# Substitutions in a minibinder against TusB

The target is the sulfurtransferase complex subunit TusB from Candidatus Bathyarchaeota archaeon.

Target sequence: MDTLVLISRAHAETAFMLVKEIHREGSEVHMLFMGRGTHYLSKGDTLKELEFAKIYTFETEFDSPKEEIVAISYEDFVKLLEKCKRTFTWI

Starting binder sequence: GNLASKNIVIRYEKKGEEVLVFPSAEAQEIYGDFLLEVLESLKESGLKKSAKILKDRIKDMAKNGIEVVKDKDSDLLKAYEKLLKKVN

In silico complex, binder last:
Amino acid sequence: MDTLVLISRAHAETAFMLVKEIHREGSEVHMLFMGRGTHYLSKGDTLKELEFAKIYTFETEFDSPKEEIVAISYEDFVKLLEKCKRTFTWI
Amino acid sequence: GNLASKNIVIRYEKKGEEVLVFPSAEAQEIYGDFLLEVLESLKESGLKKSAKILKDRIKDMAKNGIEVVKDKDSDLLKAYEKLLKKVN
């Protein structure tokens, strides 16, 4: 099962705890960082903590594409919504 | 801080039974407005299939939200009703 988690708030520690539990359940985790949440993508410790997840950001919001971060379009976002049976948001 | 602004939205997708729970009307309105922005961008880009998929998803989210929050939270109910009207 695939789960989408949107992170758009600057403080998301509760979300990271939940994401780890979702992963332990056997769900494939997709995390989309947007808005004020994108600051996490510059933090290597955070990316290492979440290395089990597929990490996304919108191509217009993050200027430093690391190989572990997938830049996506709005069309790709819709494909993620279709693929993922659950969506959680931290707005 | 304001705990209402650090939402956990749990959605279990079942055919016709997907439920979104937002802790506040502001959180729902922010997410709804974001989805409508994506929808308009897809329409402007001529991506009709993706736009239709998203439009249907927004309608389903709003309809399911109305059913869950009616009689429980009038502010959330209004927010879902506004989203349903905007998406049409």

All structures and effects on binding described here are computed, and none has been measured.

## 1. Asn7Gly, Arg11Val

In the starting binder, the first parent, loop residue Asn7 grazes target Trp90, and Arg11 on strand 1 rests against target Thr87. With glycine and valine in their places, predicted binding is stronger, and this mutant becomes the parent. Gly7 lightly touches target Thr89 and Trp90, Val11 skims target Arg86 and Thr87, and binder Lys6 now meets Trp90. Valine may suit the strand and remove a positive charge near Arg86, or glycine may let the loop settle; their effects are not separated.

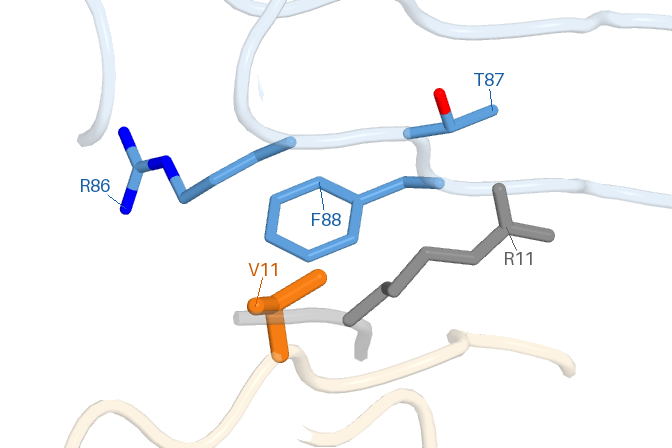
Arg11Val near target Arg86, Thr87 and Phe88, with the old side chain in gray, the new one in orange and target residues in blue. The close-ups each come from a single predicted structure, whose polar contacts are dashed; the text goes by what most predictions agree on, which may be fewer bonds.

## 2. Glu18Trp, Tyr31Phe

Binder Glu18, on strand 2, has no persistent target contact, whereas Tyr31 on helix 1 lies against target Leu6, Thr89 and Ile91. The pair is predicted to be deleterious and is not kept. Trp18 reaches target Leu81, and Phe31 retains the tyrosine's partners. The cost could come from the missing hydroxyl or from fitting in a bulky indole, but the contacts do not explain it.

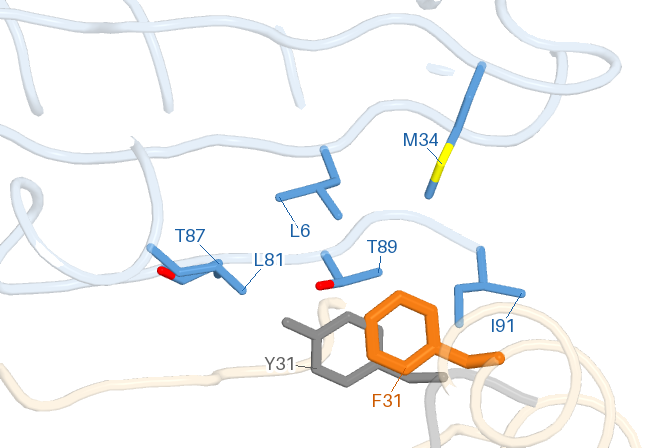
Tyr31Phe among target Leu6, Thr89 and Ile91.

## 3. Tyr12Ser, Lys15Asn, Leu47Asp, Lys72Ile

Of these binder residues, only loop residue Leu47 engages the target, at Glu75; Tyr12 lies on strand 1, and Lys15 and Lys72 lie in loops. The mutant is superior by the score, and all four substitutions are carried forward. Ser12, Asn15 and Ile72 make no lasting target contact. Asp47 puts a negative charge near Glu75, which also loses its packing with binder Leu42 and its hydrogen bond with binder Ser50. These changes look unfavorable and leave the predicted gain unexplained.

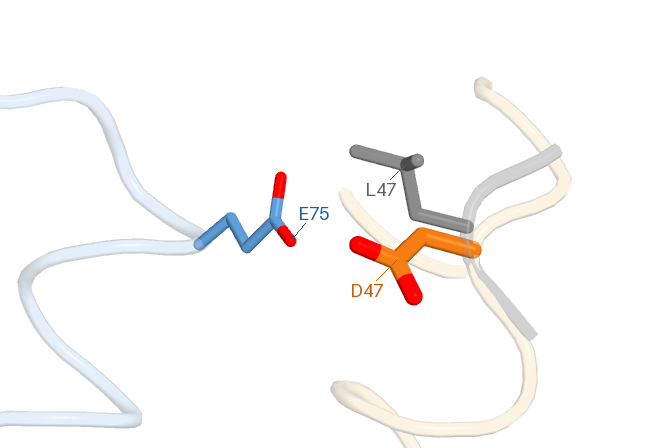
Leu47Asp beside target Glu75.

## 4. Arg57Ile

Arg57, on binder helix 2, forms hydrogen bonds to the backbone of target Leu81 and Cys84 and leans on Leu81. Its replacement is predicted to be beneficial, giving a new parent. Ile57 sits against target Leu81 and Glu82, the binder shifts, and its Val38 picks up contact with target Phe77. This isolated substitution suggests that compact nonpolar packing on the target helix, with the adjusted pose, outweighs the lost hydrogen bonds.

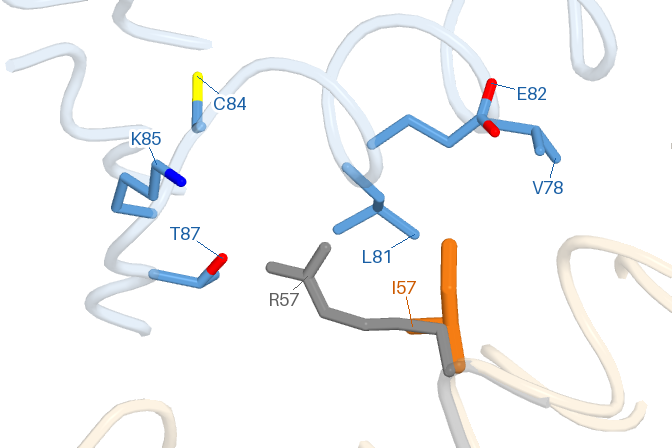
Arg57Ile with target Leu81, Glu82 and Cys84.

## 5. Leu3Ala, Ile8Thr, Glu13Arg, Leu35Pro

In the parent, Ile8 on strand 1 contacts target Phe88, which loop residue Leu3 also grazes. Leu35 on helix 1 meets target Phe77, and loop residue Glu13 has no regular partner. The substitutions are predicted to be severely damaging and are dropped. No reliable complex is obtained. Proline probably disrupts helix 1, although the loss of nonpolar surface near Phe88 may contribute.

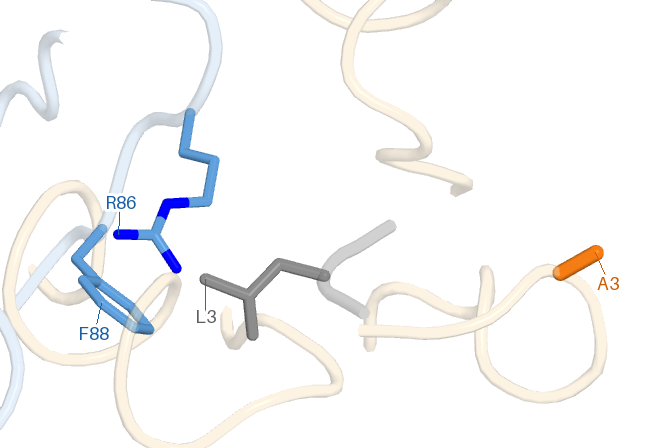
Leu3Ala, overlaid on the parent's pose, near target Arg86 and Phe88.

## 6. Ser5His, Leu42Ile, Asp47Ala, Leu54Met

In the binder's loops, Ser5 brushes target Thr87 and Asp47 lies near target Glu75. Leu42 on helix 1 and Leu54 on helix 2 contact target Tyr74 and Val78, respectively. A large predicted loss leaves the parent in place. The mutant cannot be positioned with confidence, so any relief of charge repulsion at position 47 appears to be outweighed, perhaps by a poorer fit where the leucines were.

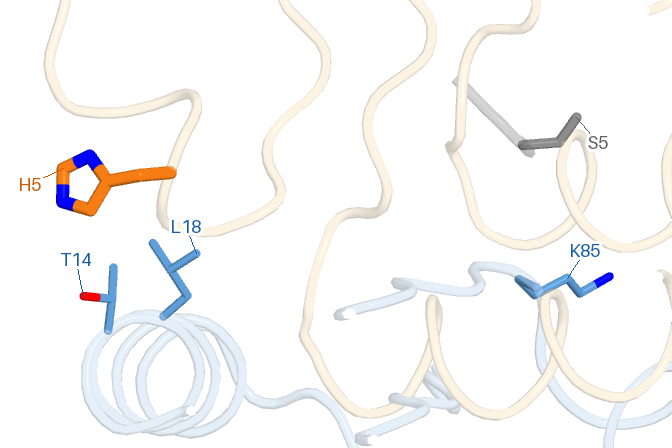
Ser5His, overlaid on the parent's pose, with target Thr14, Leu18 and Lys85.

## 7. Ser5Asp, Glu13Gln, Tyr31Ile, Leu42His

This mutant alters binder Tyr31, which adjoins target Leu6, Thr89 and Ile91, and Leu42, which adjoins target Tyr74. Binder Ser5 only skims target Thr87, and Glu13 is unengaged. Predicted binding is much weaker, and the parent stays. The binding mode is uncertain. Isoleucine may fail to fill the space of the aromatic ring, while histidine brings polarity to a nonpolar contact.

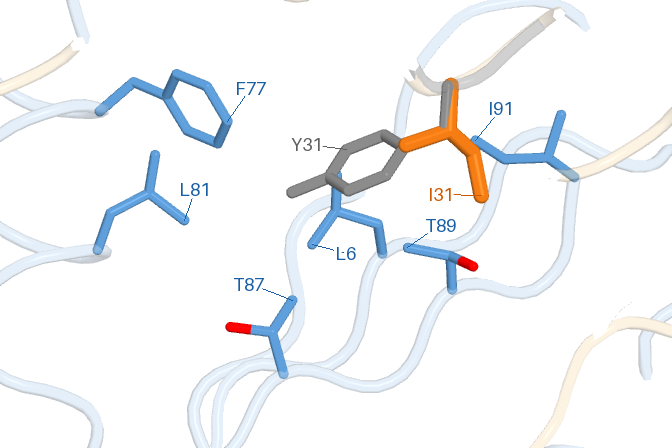
Tyr31Ile, overlaid on the parent's pose, among target Leu6, Thr89 and Ile91.

## 8. Gly7Phe, Ile10Tyr, Ile30Val, Ile53Lys

In the present parent, Gly7 and strand 1 residue Ile10 lack stable target contacts. Ile30 on helix 1 meets target Ile91, and Ile53 on helix 2 meets target Val78 and Glu82. The combination is predicted to be neutral and is not adopted. Phe7 grazes target Arg86, Tyr10 reaches target Leu18, Val30 keeps Ile91, and binder Val21 gains target Phe88. Lys53 gives up Val78 but forms a salt bridge with Glu82. The added interactions may simply offset the lost packing.

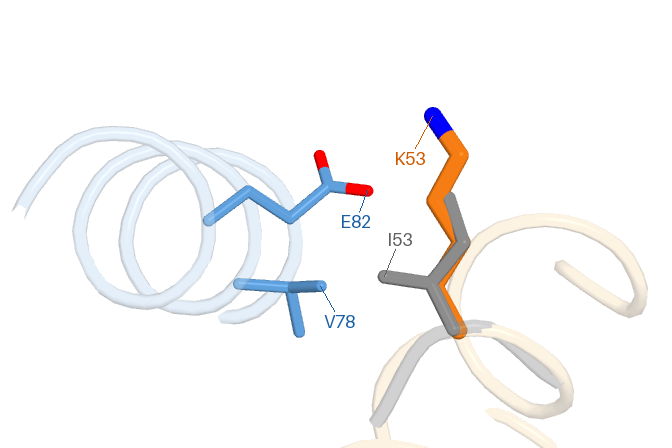
Ile53Lys beside target Val78 and Glu82.

## 9. Ser5Glu, Ile30Leu, Val38Tyr, Leu54Met

Val38, on binder helix 1, nestles against target Tyr74 and Phe77. Binder Ile30 and Leu54 contact target Ile91 and Val78, respectively, and Ser5 brushes target Thr87. By the score, the mutant is far inferior and is discarded. It has no dependable placement on the target. Tyrosine may be too large for the valine's site, although Leu54Met, shared with mutant 6, could also be responsible.

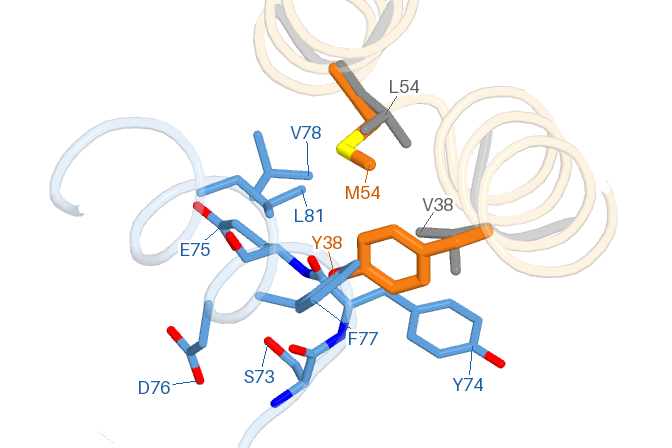
Val38Tyr and Leu54Met, overlaid on the parent's pose, with target Tyr74, Phe77 and Val78.

## 10. Gly7Ala, Ile10Val, Val38Asn, Leu54Arg

Polar residues replace binder Val38, next to target Tyr74 and Phe77, and Leu54, next to target Val78. Binder Gly7 and Ile10 have no consistent partners. These changes are predicted to be strongly deleterious, and none is retained. No trustworthy pose emerges. A likely reason is the cost of burying an amide and a charged group against a hydrophobic part of the target helix.

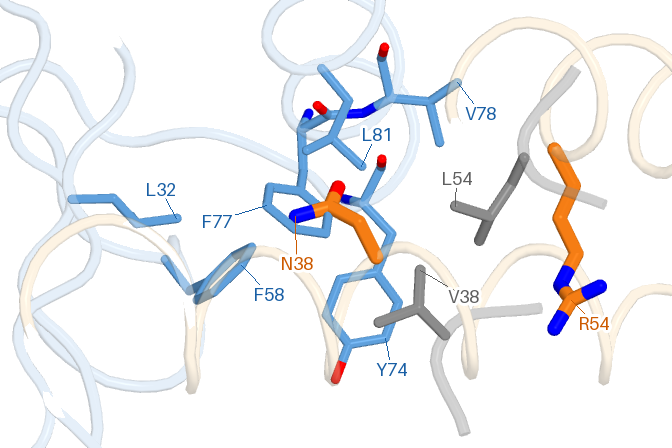
Val38Asn and Leu54Arg, overlaid on the parent's pose, with target Tyr74, Phe77 and Val78.

## 11. Ile10Val, Val38Leu

Binder Ile10, without a steady partner, loses a carbon, while Val38, against target Tyr74 and Phe77, gains one. The result is a large predicted loss, so the parent is unchanged. Val10 lightly touches target Arg86, and Leu38 meets the same aromatic rings as valine. The contacts alone do not account for the loss. Position 38 may demand a particular shape, but an effect of Ile10Val cannot be excluded.

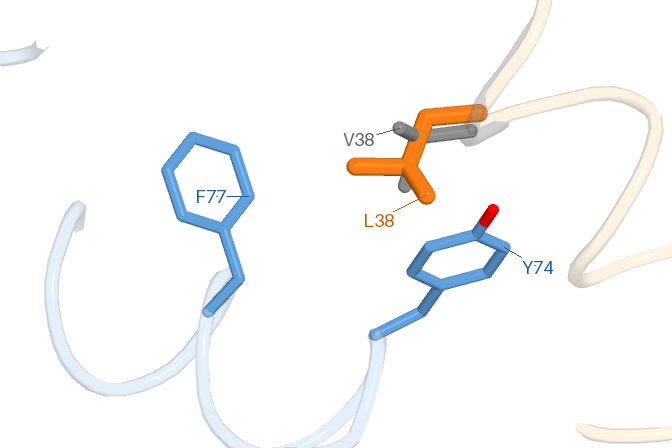
Val38Leu against target Tyr74 and Phe77.

## 12. Ile10Leu, Glu13Ala, Val38Met, Leu42Met

Methionines replace binder Val38 and Leu42, which both contact target Tyr74, with Val38 also touching Phe77. Binder Ile10 and Glu13 are unengaged. The mutant is set aside because predicted binding is far weaker. The binder moves, and the methionines keep the earlier partners while extending to target Phe58 (Met38) and Val78 (Met42). Longer, flexible side chains may displace helix 1 even as they reach more of the target.

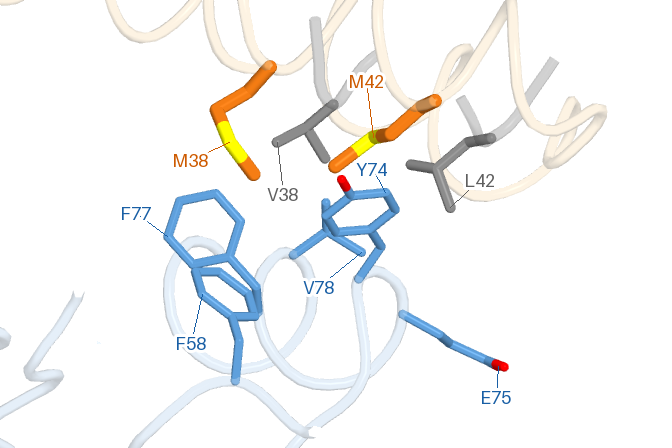
Val38Met and Leu42Met with target Phe58, Tyr74, Phe77 and Val78.

## 13. Leu3Ser, Tyr31Phe, Val38Thr, Ser41Ala

Along binder helix 1, Tyr31 contacts target Leu6, Thr89 and Ile91, Val38 contacts target Tyr74 and Phe77, and Ser41 also meets Tyr74. Binder Leu3 grazes target Phe88. The set is predicted to be highly damaging and is rejected. Ser3 loses touch with the target and the pose changes, yet the new helix residues keep their partners. Threonine resembles valine in shape, so its polarity may be the difficulty; Tyr31Phe, also present in mutant 2, is another candidate.

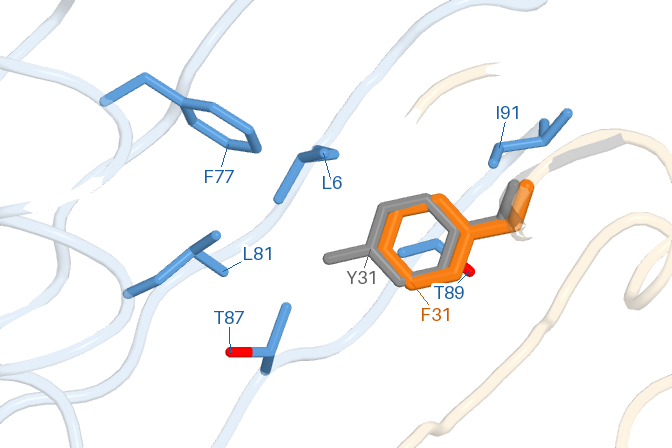
Tyr31Phe with target Leu6, Phe77, Thr89 and Ile91.

## 14. Ile8Val, Leu54Phe

In the parent, Ile8 rests on target Phe88 and Leu54 on target Val78. This mutant is greatly inferior by the score and goes no further. Val8 only skims target Thr87 and Thr89, while Phe54 spreads over target Phe77, Val78 and Leu81. In the altered pose, binder Ala27 and Leu42 gain target Ile91 and Glu75, respectively, but binder Ile30 loses Ile91, and Phe34 and Leu35 lose Phe77. The new ring plausibly crowds helix 1 away from its usual seat.

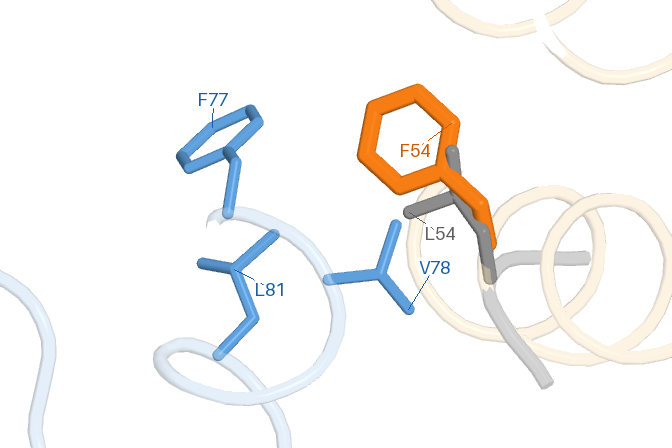
Leu54Phe against target Phe77, Val78 and Leu81.

## 15. Leu3Tyr

Binder loop residue Leu3 makes only glancing contact with target Phe88. Tyrosine is predicted to be tolerated, with no clear advantage, and the parent keeps leucine. Tyr3 brushes target Leu81 and Arg86, and binder Phe34 adds a contact with target Tyr74. Exchanging one marginal interaction for another appears to matter little here.

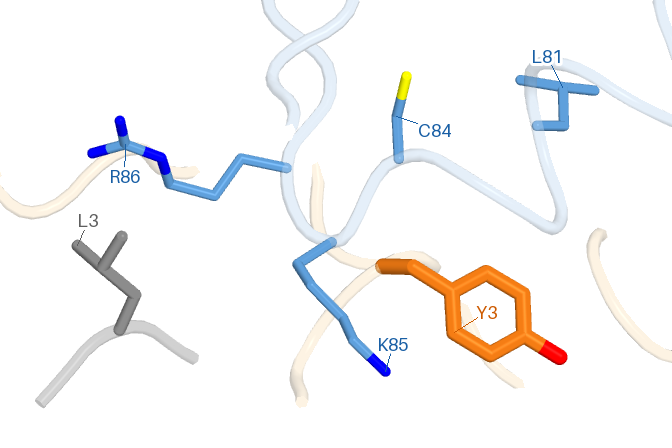
Leu3Tyr, with the parent overlaid on the mutant's pose, near target Leu81 and Arg86.

## 16. Ile10Leu, Tyr31Arg, Val38Ala, Ile57Gln

Apart from Ile10, each of these binder residues lies against the target: Tyr31 at Leu6, Thr89 and Ile91, Val38 at Tyr74 and Phe77, and Ile57 at Leu81 and Glu82. A steep predicted loss follows, and the parent stands. The complex cannot be modelled reliably. Charge at position 31, a cavity at 38 and polarity at 57 could each erode hydrophobic packing.

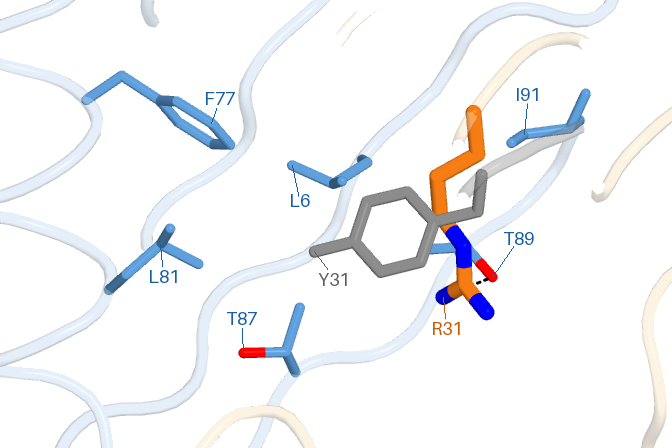
Tyr31Arg among target Leu6, Thr89 and Ile91.

## 17. Leu3Trp, Gly7Leu, Val38Ile, Ile53Glu

Binder Val38 contacts target Tyr74 and Phe77, and Ile53 contacts target Val78 and Glu82. In the binder's loop, Leu3 grazes target Phe88 and Gly7 has no partner. Predicted binding is weaker, and the substitutions are not kept. Trp3 makes no lasting contact, Leu7 settles on target Phe88 and Trp90, and Ile38 retains the valine's partners. Glu53 loses Val78 and lies against the similarly charged Glu82. Repulsion is a plausible cause, as is extra bulk at position 38.

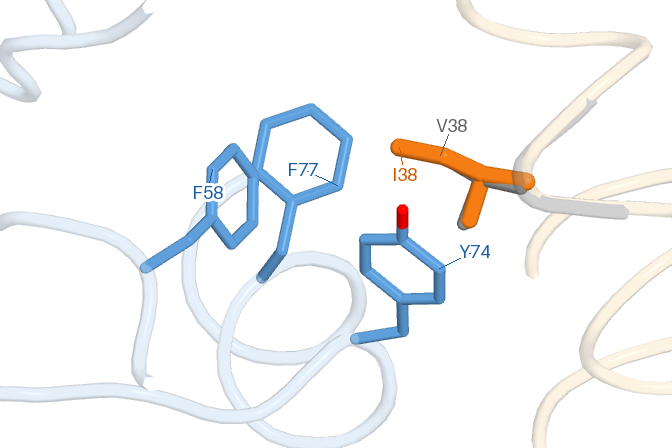
Val38Ile with target Phe58, Tyr74 and Phe77.

## 18. Phe34Asp, Leu42Arg

On binder helix 1, Phe34 fits against target Met34, Phe58 and Phe77, and Leu42 against target Tyr74. Introducing charges at both sites is predicted to be severely deleterious, and the parent is retained. No credible binding mode remains. Aspartate probably leaves the ring's space unfilled and buries a charge among nonpolar groups, though arginine may share the responsibility.

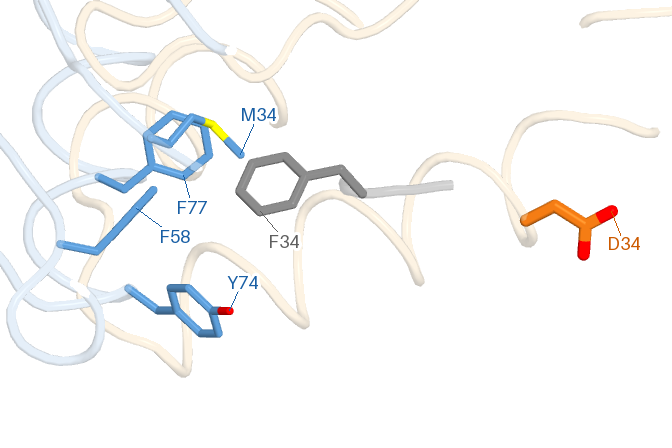
Phe34Asp, overlaid on the parent's pose, with target Met34, Phe58, Tyr74 and Phe77.

## The resulting design and the target's preferences

The best design is mutant 4, whose predicted binding is far stronger than that of the starting binder and whose interface is modelled with confidence. It carries Asn7Gly, Arg11Val, Tyr12Ser, Lys15Asn, Leu47Asp, Arg57Ile and Lys72Ile.

Final binder sequence: GNLASKGIVIVSEKNGEEVLVFPSAEAQEIYGDFLLEVLESLKESGDKKSAKILKDIIKDMAKNGIEVVKDIDSDLLKAYEKLLKKVN

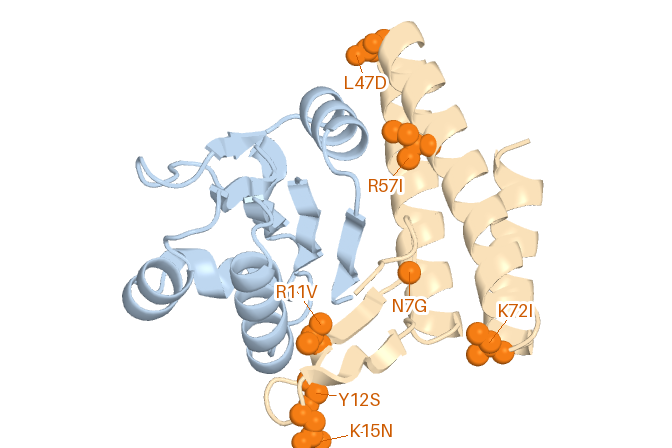
The final complex, with the target in pale blue, the binder in pale orange and side chains that differ from the start as orange spheres.

The predictions favor a closely fitted, largely hydrophobic surface against target Tyr74, Phe77, Val78 and Leu81. On binder helix 1, this means aromatic Phe34 toward target Met34, Phe58 and Phe77, aliphatic Leu35, Val38 and Leu42, and small Ser41. Binder Ile30 and Tyr31 cover the region around target Ile91, and Ile8 covers target Phe88. On helix 2, aliphatic Ile53, Leu54 and Ile57 line target Val78, Leu81 and Glu82. Only for isoleucine at position 57 is a predicted gain traced to a single substitution.

The predictions also favor keeping binder Tyr31, Val38, Leu42 and Leu54. Every mutant altering them is inferior by the score, even with conservative replacements, although each carries other changes too. Binder position 3 accepts tyrosine, and position 53 accepts lysine in one combination. The features to avoid appear to be added bulk at positions 38 and 54, new polar or charged groups within the hydrophobic patch, proline in helix 1, and a negative charge facing target Glu82.